Student: What are the target and the starting design, and how do they fit together?

The target, from adenylyl cyclase-associated protein 1: MNNVVYMFNCVNSTVVVKGKLNSVFMDSCKKSSVVFDSLVSSVEFVNCQSVQMQVLGKVPTISIDKTDGCQMYLSPESLDVEIVSSKSSEMNVLVPKGNGDYAEYPIPEQFKTTVAKSGLSTTVIESKG

The starting minibinder, 63 residues long: DDHLTITIDIDEEKNKVTIEFKLKSSGEKVKITLKLKNNELTIKIKREKDGKIVTQIIKIILN

Here is the predicted structure of the unmutated complex.
Amino acid sequence: MNNVVYMFNCVNSTVVVKGKLNSVFMDSCKKSSVVFDSLVSSVEFVNCQSVQMQVLGKVPTISIDKTDGCQMYLSPESLDVEIVSSKSSEMNVLVPKGNGDYAEYPIPEQFKTTVAKSGLSTTVIESKG
Amino acid sequence: DDHLTITIDIDEEKNKVTIEFKLKSSGEKVKITLKLKNNELTIKIKREKDGKIVTQIIKIILN
């Protein structure tokens, strides 16, 4: 399975993909959304602003890079997804509760770094409310 | 602002891809079906606006 959907420079658009895919990419997209069933590999966001995704089946990995505003609606089948983020902000994961509702969780963006004997020590600062 | 919805349906078993474009404001739709069978590529374009439907079919013989 090598089918890939690559979105580039999409603005104010929703893309719904039906069928089997290896990967989905959103590159330099703004105010746009992607909806897909299952992926063999990953969905990746690079250089995006105010984007959303919804997986209906299973996605193994979500990668977020240089992206501000990413809403990730998960399925019950994707609760074991691994999410990797870099140089990104305003990232929220929406986890289904099983009753039609979603619980929204922010991905940490604030960290405290201190000097230690062998280098640096970094911890997450909880941003909750 | 006007919103564009693009729906892509990939059917590998039938070597067919269907793409539908829909504009939110006007409800205008363009549906493109690409199907490959026996070295023949069929492109079907269906345009719908204000209840009027126009269909165009292009076939390309691949060798």

Tutor: Every structure and outcome here is computed, with no lab measurement. The binder's first strand lies along a target strand, with Leu4, Ile6, Ile8 and Ile10 hydrogen-bonding backbone to backbone across target Asn12, Thr14, Val16 and Lys18. Binder His3 bonds to target Asn12 and Thr14 at one end, and binder Glu12 to target Asn3 at the other.

Student: Would D9K+E12I make the complex more or less stable?

Tutor: About equally stable, by prediction, though in a different pose. Binder Asp9 rests against target Lys18, whereas Lys9 only grazes Val16. Ile12 gives up Glu12's contacts with target Met1 and Asn3, but meets Val17 and Leu21 and pairs with Lys18's backbone. Gains may offset losses, and the starting design remains the incumbent.

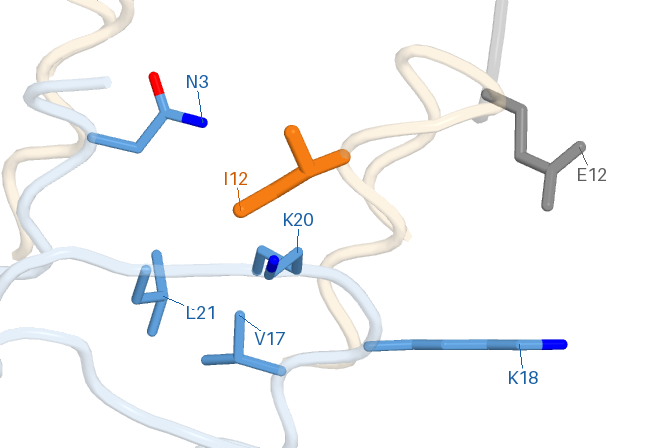
E12I near target Asn3, Val17, Lys18 and Leu21, with the old binder laid onto the new pose, the old side chain gray, the new orange and target residues blue. Throughout, dashed lines are the polar contacts of just the one model drawn; the text goes by what most predictions agree on, which may be fewer bonds.

Student: Is L4S+I8E predicted to be the better binder?

Tutor: No, far worse, with no reliable placement. Both replacements fall in the pairing strand. Binder Ile8 lies against target Val15 and Val17, a greasy surface that probably suits charged glutamate poorly, though Ser4 may share the blame.

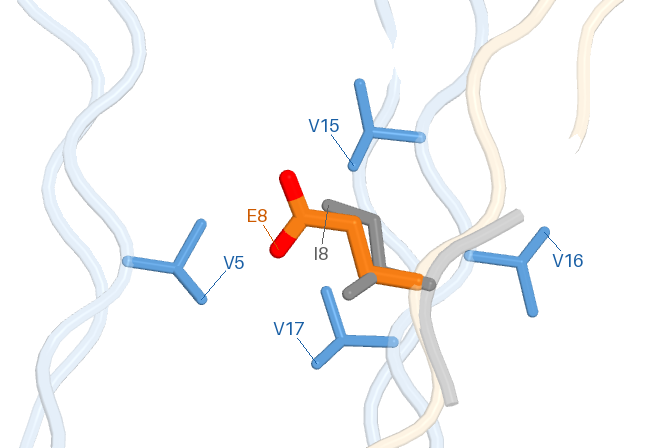
I8E near target Val5, Val15, Val16 and Val17, laid onto the earlier pose.

Student: Does H3Y+D9E bind less well than the incumbent?

Tutor: Yes, far less well in the prediction, and its position is uncertain. Tyrosine may not reproduce binder His3's hydrogen bonds to target Asn12 and Thr14. Glu9 keeps the negative charge beside target Lys18 but is longer, so either could matter.

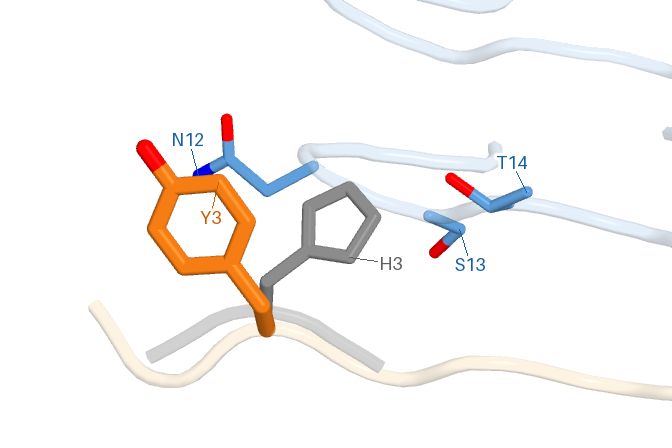
H3Y beside target Asn12, Ser13 and Thr14.

Student: What would E12D+I53V+I60V do to the complex's stability?

Tutor: It is predicted to rise, making this the incumbent. The shorter Asp12 keeps the hydrogen bond to target Asn3 and drops the Met1 contact. Binder positions 53 and 60, in the fifth strand, have no steady target contact before or after. The contacts don't explain the gain.

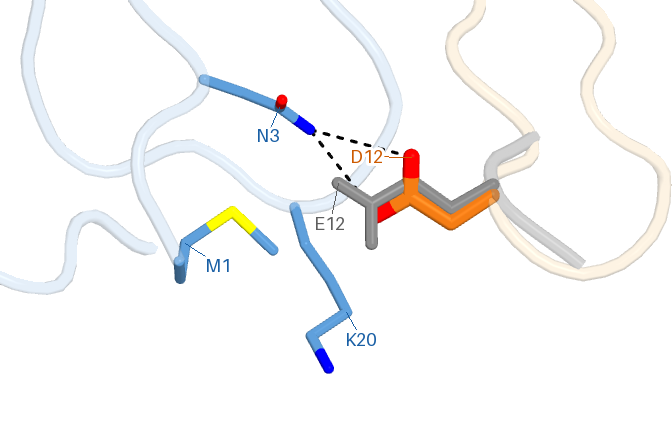
E12D near target Met1, Asn3 and Lys20.

Student: Is T7M+D9F+I10E expected to bind better?

Tutor: No, far worse, with no dependable pose. In the incumbent, binder Thr7 touches target Val16, while Asp9 and Ile10 engage Lys18. Losing the strand-favoring threonine and isoleucine could loosen the pairing, and phenylalanine cannot complement lysine's charge.

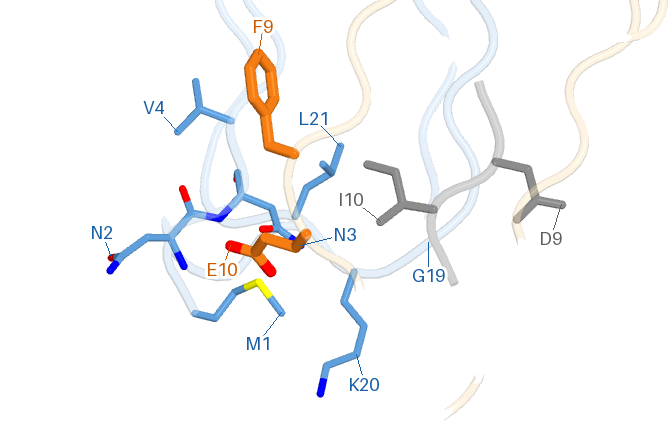
I10E and D9F near target Asn3, Gly19, Lys20 and Leu21, laid onto the earlier pose.

Student: Does K24E+T55I weaken binding?

Tutor: No, it is predicted to bind about as well. Neither position, in the binder's second and fifth strands, touches the target steadily before or after, which fits the lack of effect. The incumbent stays.

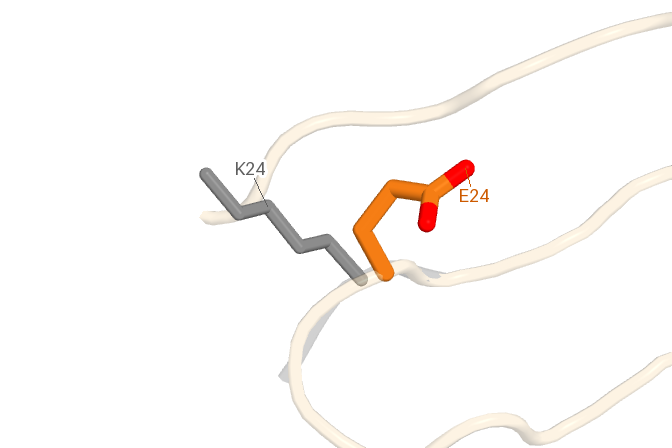
K24E, with no target residue close enough to draw.

Student: With H3Q+L4F, is the complex more or less stable?

Tutor: Far less stable, as modelled, and no trustworthy arrangement emerges. Binder His3 and Leu4 both hold target Asn12 and Thr14. Glutamine can hydrogen-bond but lacks histidine's rigid ring, and phenylalanine may crowd the strand.

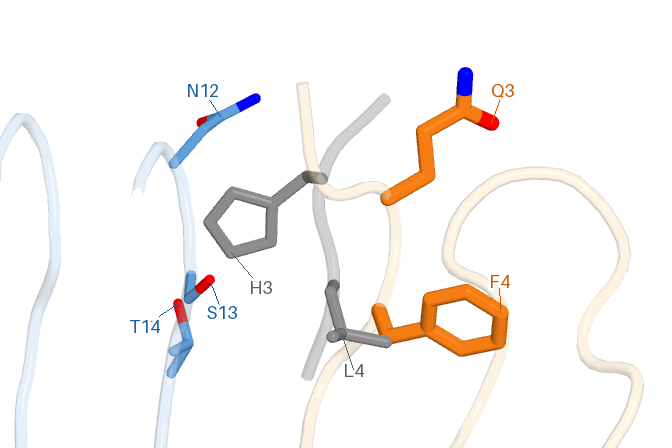
H3Q and L4F beside target Asn12, Ser13 and Thr14.

Student: Is L4F+I6P+I10V a better predicted binder?

Tutor: No, far worse, without a convincing pose. Binder Ile6 pairs with the backbone of target Thr14 and Val16 and touches Val15. Proline has no backbone hydrogen to donate, making it a natural suspect, although it isn't tested alone.

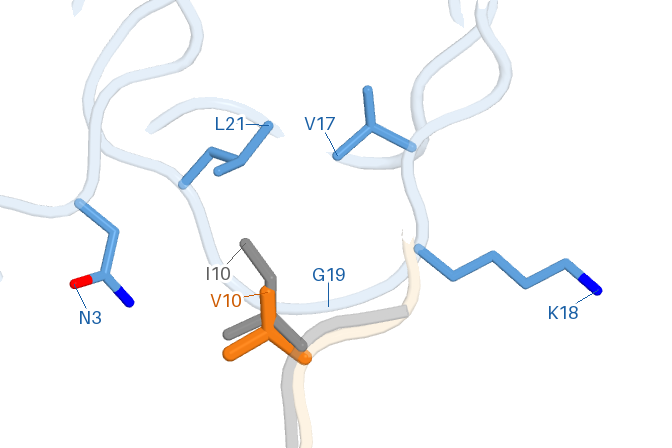
I10V near target Val17, Lys18, Gly19 and Leu21, laid onto the earlier pose.

Student: Does L4D+T7G+I8L bind less well?

Tutor: Yes, the predicted drop is large and the placement unresolved. The original residues span target Asn12 to Lys18. Aspartate and glycine are poor strand formers, so the pairing may fray even though binder position 8 stays hydrophobic.

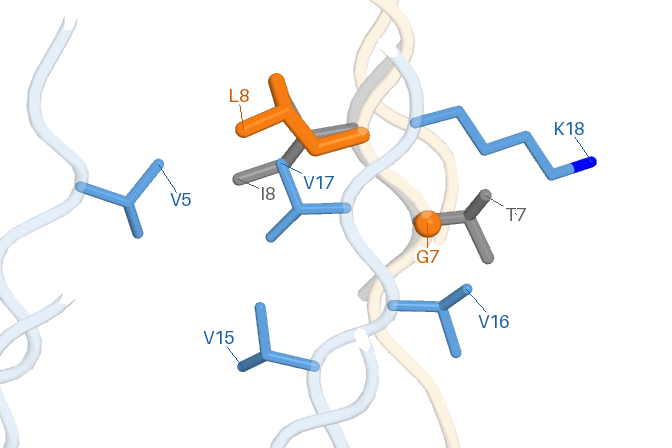
I8L and T7G near target Val15, Val16, Val17 and Lys18, laid onto the earlier pose.

Student: Would I8R+I10V stabilize or destabilize the complex?

Tutor: It is computed to destabilize it greatly, leaving no credible pose. Arginine puts a long, charged side chain where binder Ile8 meets target Val15 and Val17. That looks harsher than trimming Ile10, which pairs with target Lys18, but the effects aren't separated.

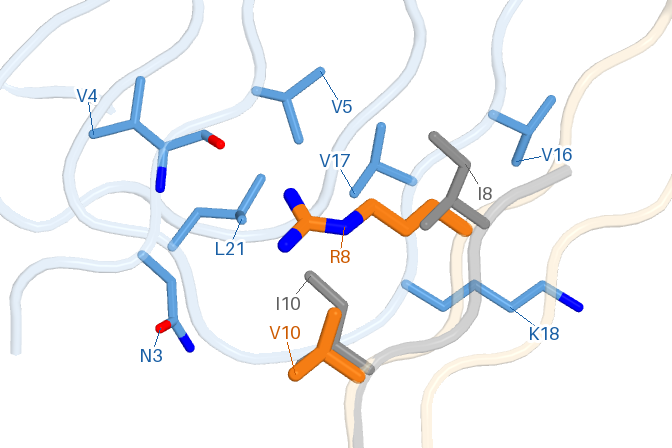
I8R and I10V near target Val16, Val17, Lys18 and Leu21, laid onto the earlier pose.

Student: Is L4Q+I10M predicted to improve binding?

Tutor: No, it is far worse, and its docking is uncertain. Binder Leu4 and Ile10 bond to the target through their backbones, which glutamine and methionine could also do. The contacts leave this unexplained; perhaps these side chains support the binder's own fold.

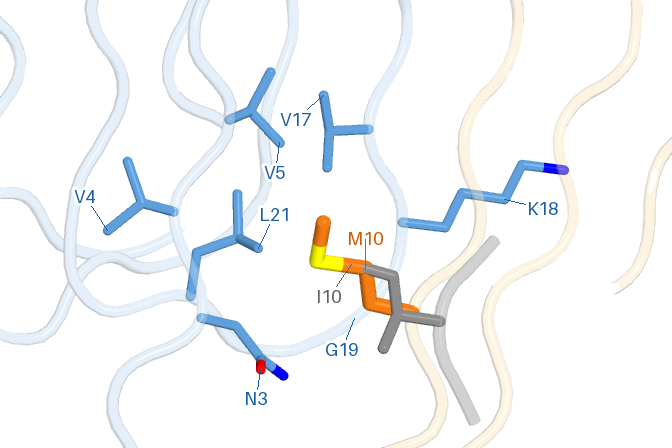
I10M near target Val17, Lys18, Gly19 and Leu21.

Student: Does H3N+D9T lose ground to the incumbent?

Tutor: Yes, predicted binding falls sharply, with no reliable pose. Asparagine may not match binder His3's fit against target Asn12, Ser13 and Thr14, while threonine removes the negative charge beside target Lys18.

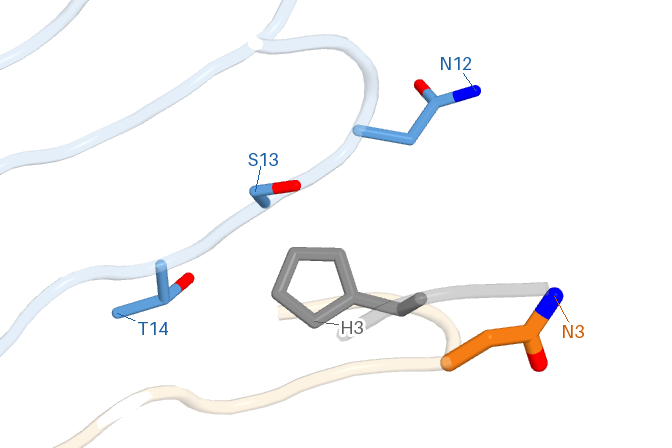
H3N beside target Asn12, Ser13 and Thr14.

Student: Would L4V+D9S leave the complex more or less stable?

Tutor: Less stable, the prediction says. Binder Val4 keeps the backbone bonds to target Asn12 and Thr14 and adds contact with Ser13, but Ser9 only brushes Lys18. Losing Asp9's attraction to that lysine is a plausible cost, though Val4 may contribute.

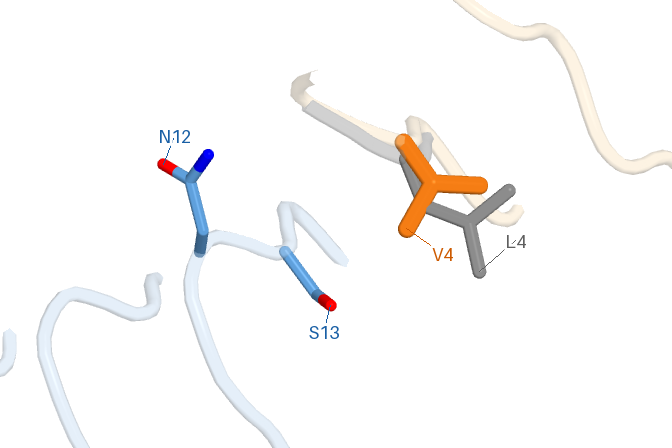
L4V beside target Asn12 and Ser13.

Student: Is K44T+T55I predicted to be the better binder?

Tutor: Yes, far better, and it becomes the incumbent. The pose shifts. Binder Ile55 gains a backbone hydrogen bond to target Asn9, which Gln56 now touches too, and binder Arg47 bonds to target Ser13 and Val11's backbone. Binder Asp2 and His3 each give up a bond to target Asn12, and Ile8 leaves Val17. In this design, the fifth strand pairs along target Asn2 to Phe8.

Position 44, in the binder's fourth strand, has no steady target contact either way. Since T55I makes little difference alongside K24E, it can't take sole credit. Both new side chains favor strands and may help shape the sheet.

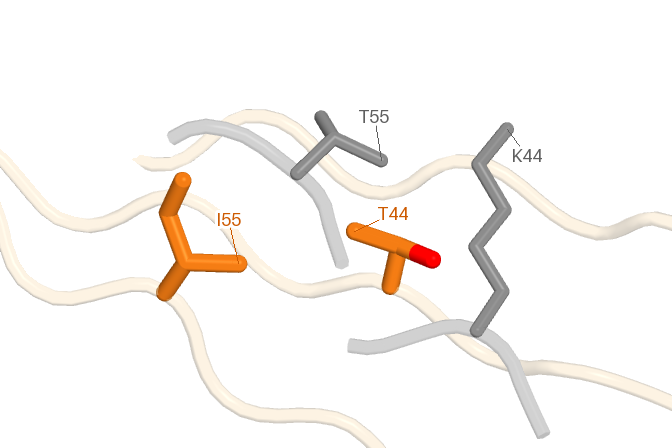
T55I and K44T, with the old binder laid onto the new pose and no target residue close enough to draw.

Student: Does L4E+K59E+N63D bind less well?

Tutor: Yes, far less well by prediction, with no dependable placement. Binder Leu4 pairs with target Asn12 and Thr14, Lys59 pairs with and leans against Tyr6, and Asn63 engages Asn2 and Asn3. Adding negative charge to both binding edges may unsettle them.

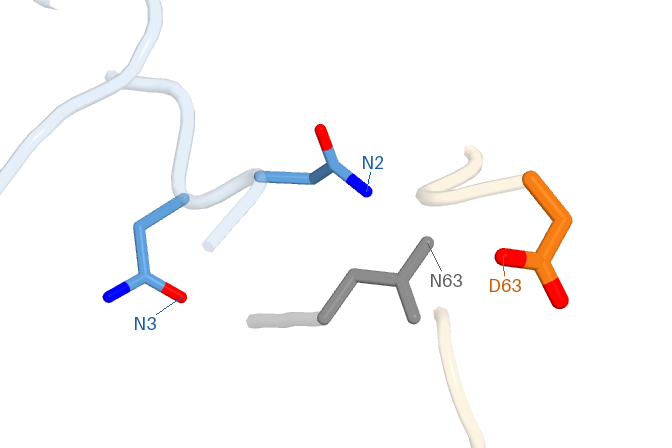
N63D beside target Asn2 and Asn3, laid onto the earlier pose.

Student: Would D9Q+I55V+I61L make the complex more or less stable?

Tutor: Far less stable, as predicted, and the pose shifts. Binder Gln9 still touches target Lys18, but Val55 loses the bond to Asn9, and Leu61 loses Ile61's pairing and contact with Val4. Binder Arg47's bonds vanish, while the earlier Asn12 and Val17 contacts return. Even conservative replacements may dislodge the fifth strand.

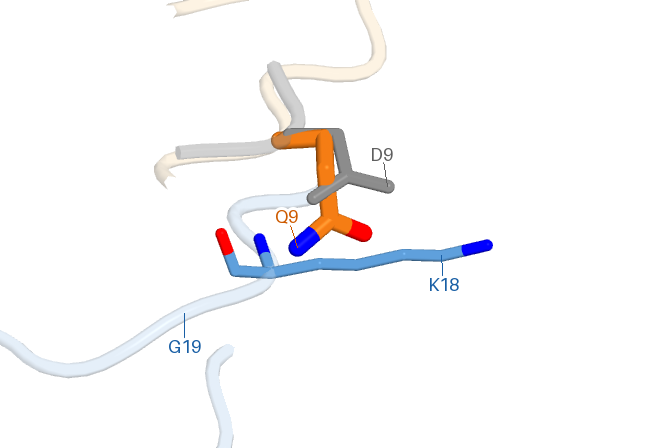
D9Q beside target Lys18 and Gly19.

Student: Which design is best overall?

Tutor: The one carrying E12D+K44T+I53V+T55I+I60V, predicted to bind far better than the start, with a confidently modelled interface.

Its sequence: DDHLTITIDIDDEKNKVTIEFKLKSSGEKVKITLKLKNNELTITIKREKDGKVVIQIIKVILN

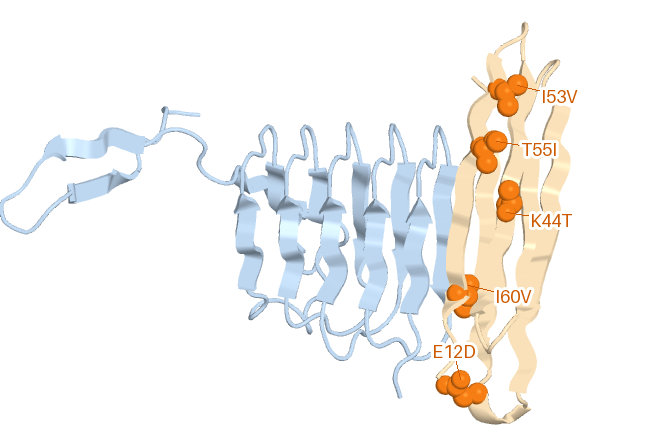
The final complex, with the target pale blue, the binder pale orange and side chains that differ from the start as orange spheres.

Student: So what does this target want from a binder?

Tutor: The predictions favor backbone pairing along two target strands. Against target Asn12 to Lys18, they favor hydrophobic Leu4, Ile6, Ile8 and Ile10, with Thr7 beside target Val16, hydrogen-bonding His3 at Asn12 and Thr14, and short, acidic Asp9 and Asp12 near Lys18 and Asn3.

Against target Asn2 to Asn9, they favor branched, hydrophobic Ile55, Ile57 and Ile61, with Lys59 beside Tyr6 and polar Asn63 at the end. Binder Arg47 and Gln56 supply long polar side chains that reach target Ser13 and Val11's backbone.

They disfavor proline or glycine in the first strand, charges at binder positions 4, 8 and 10, replacing His3, and disturbing the fifth strand's pairing. Every candidate combines replacements, so these preferences for individual positions remain inferences.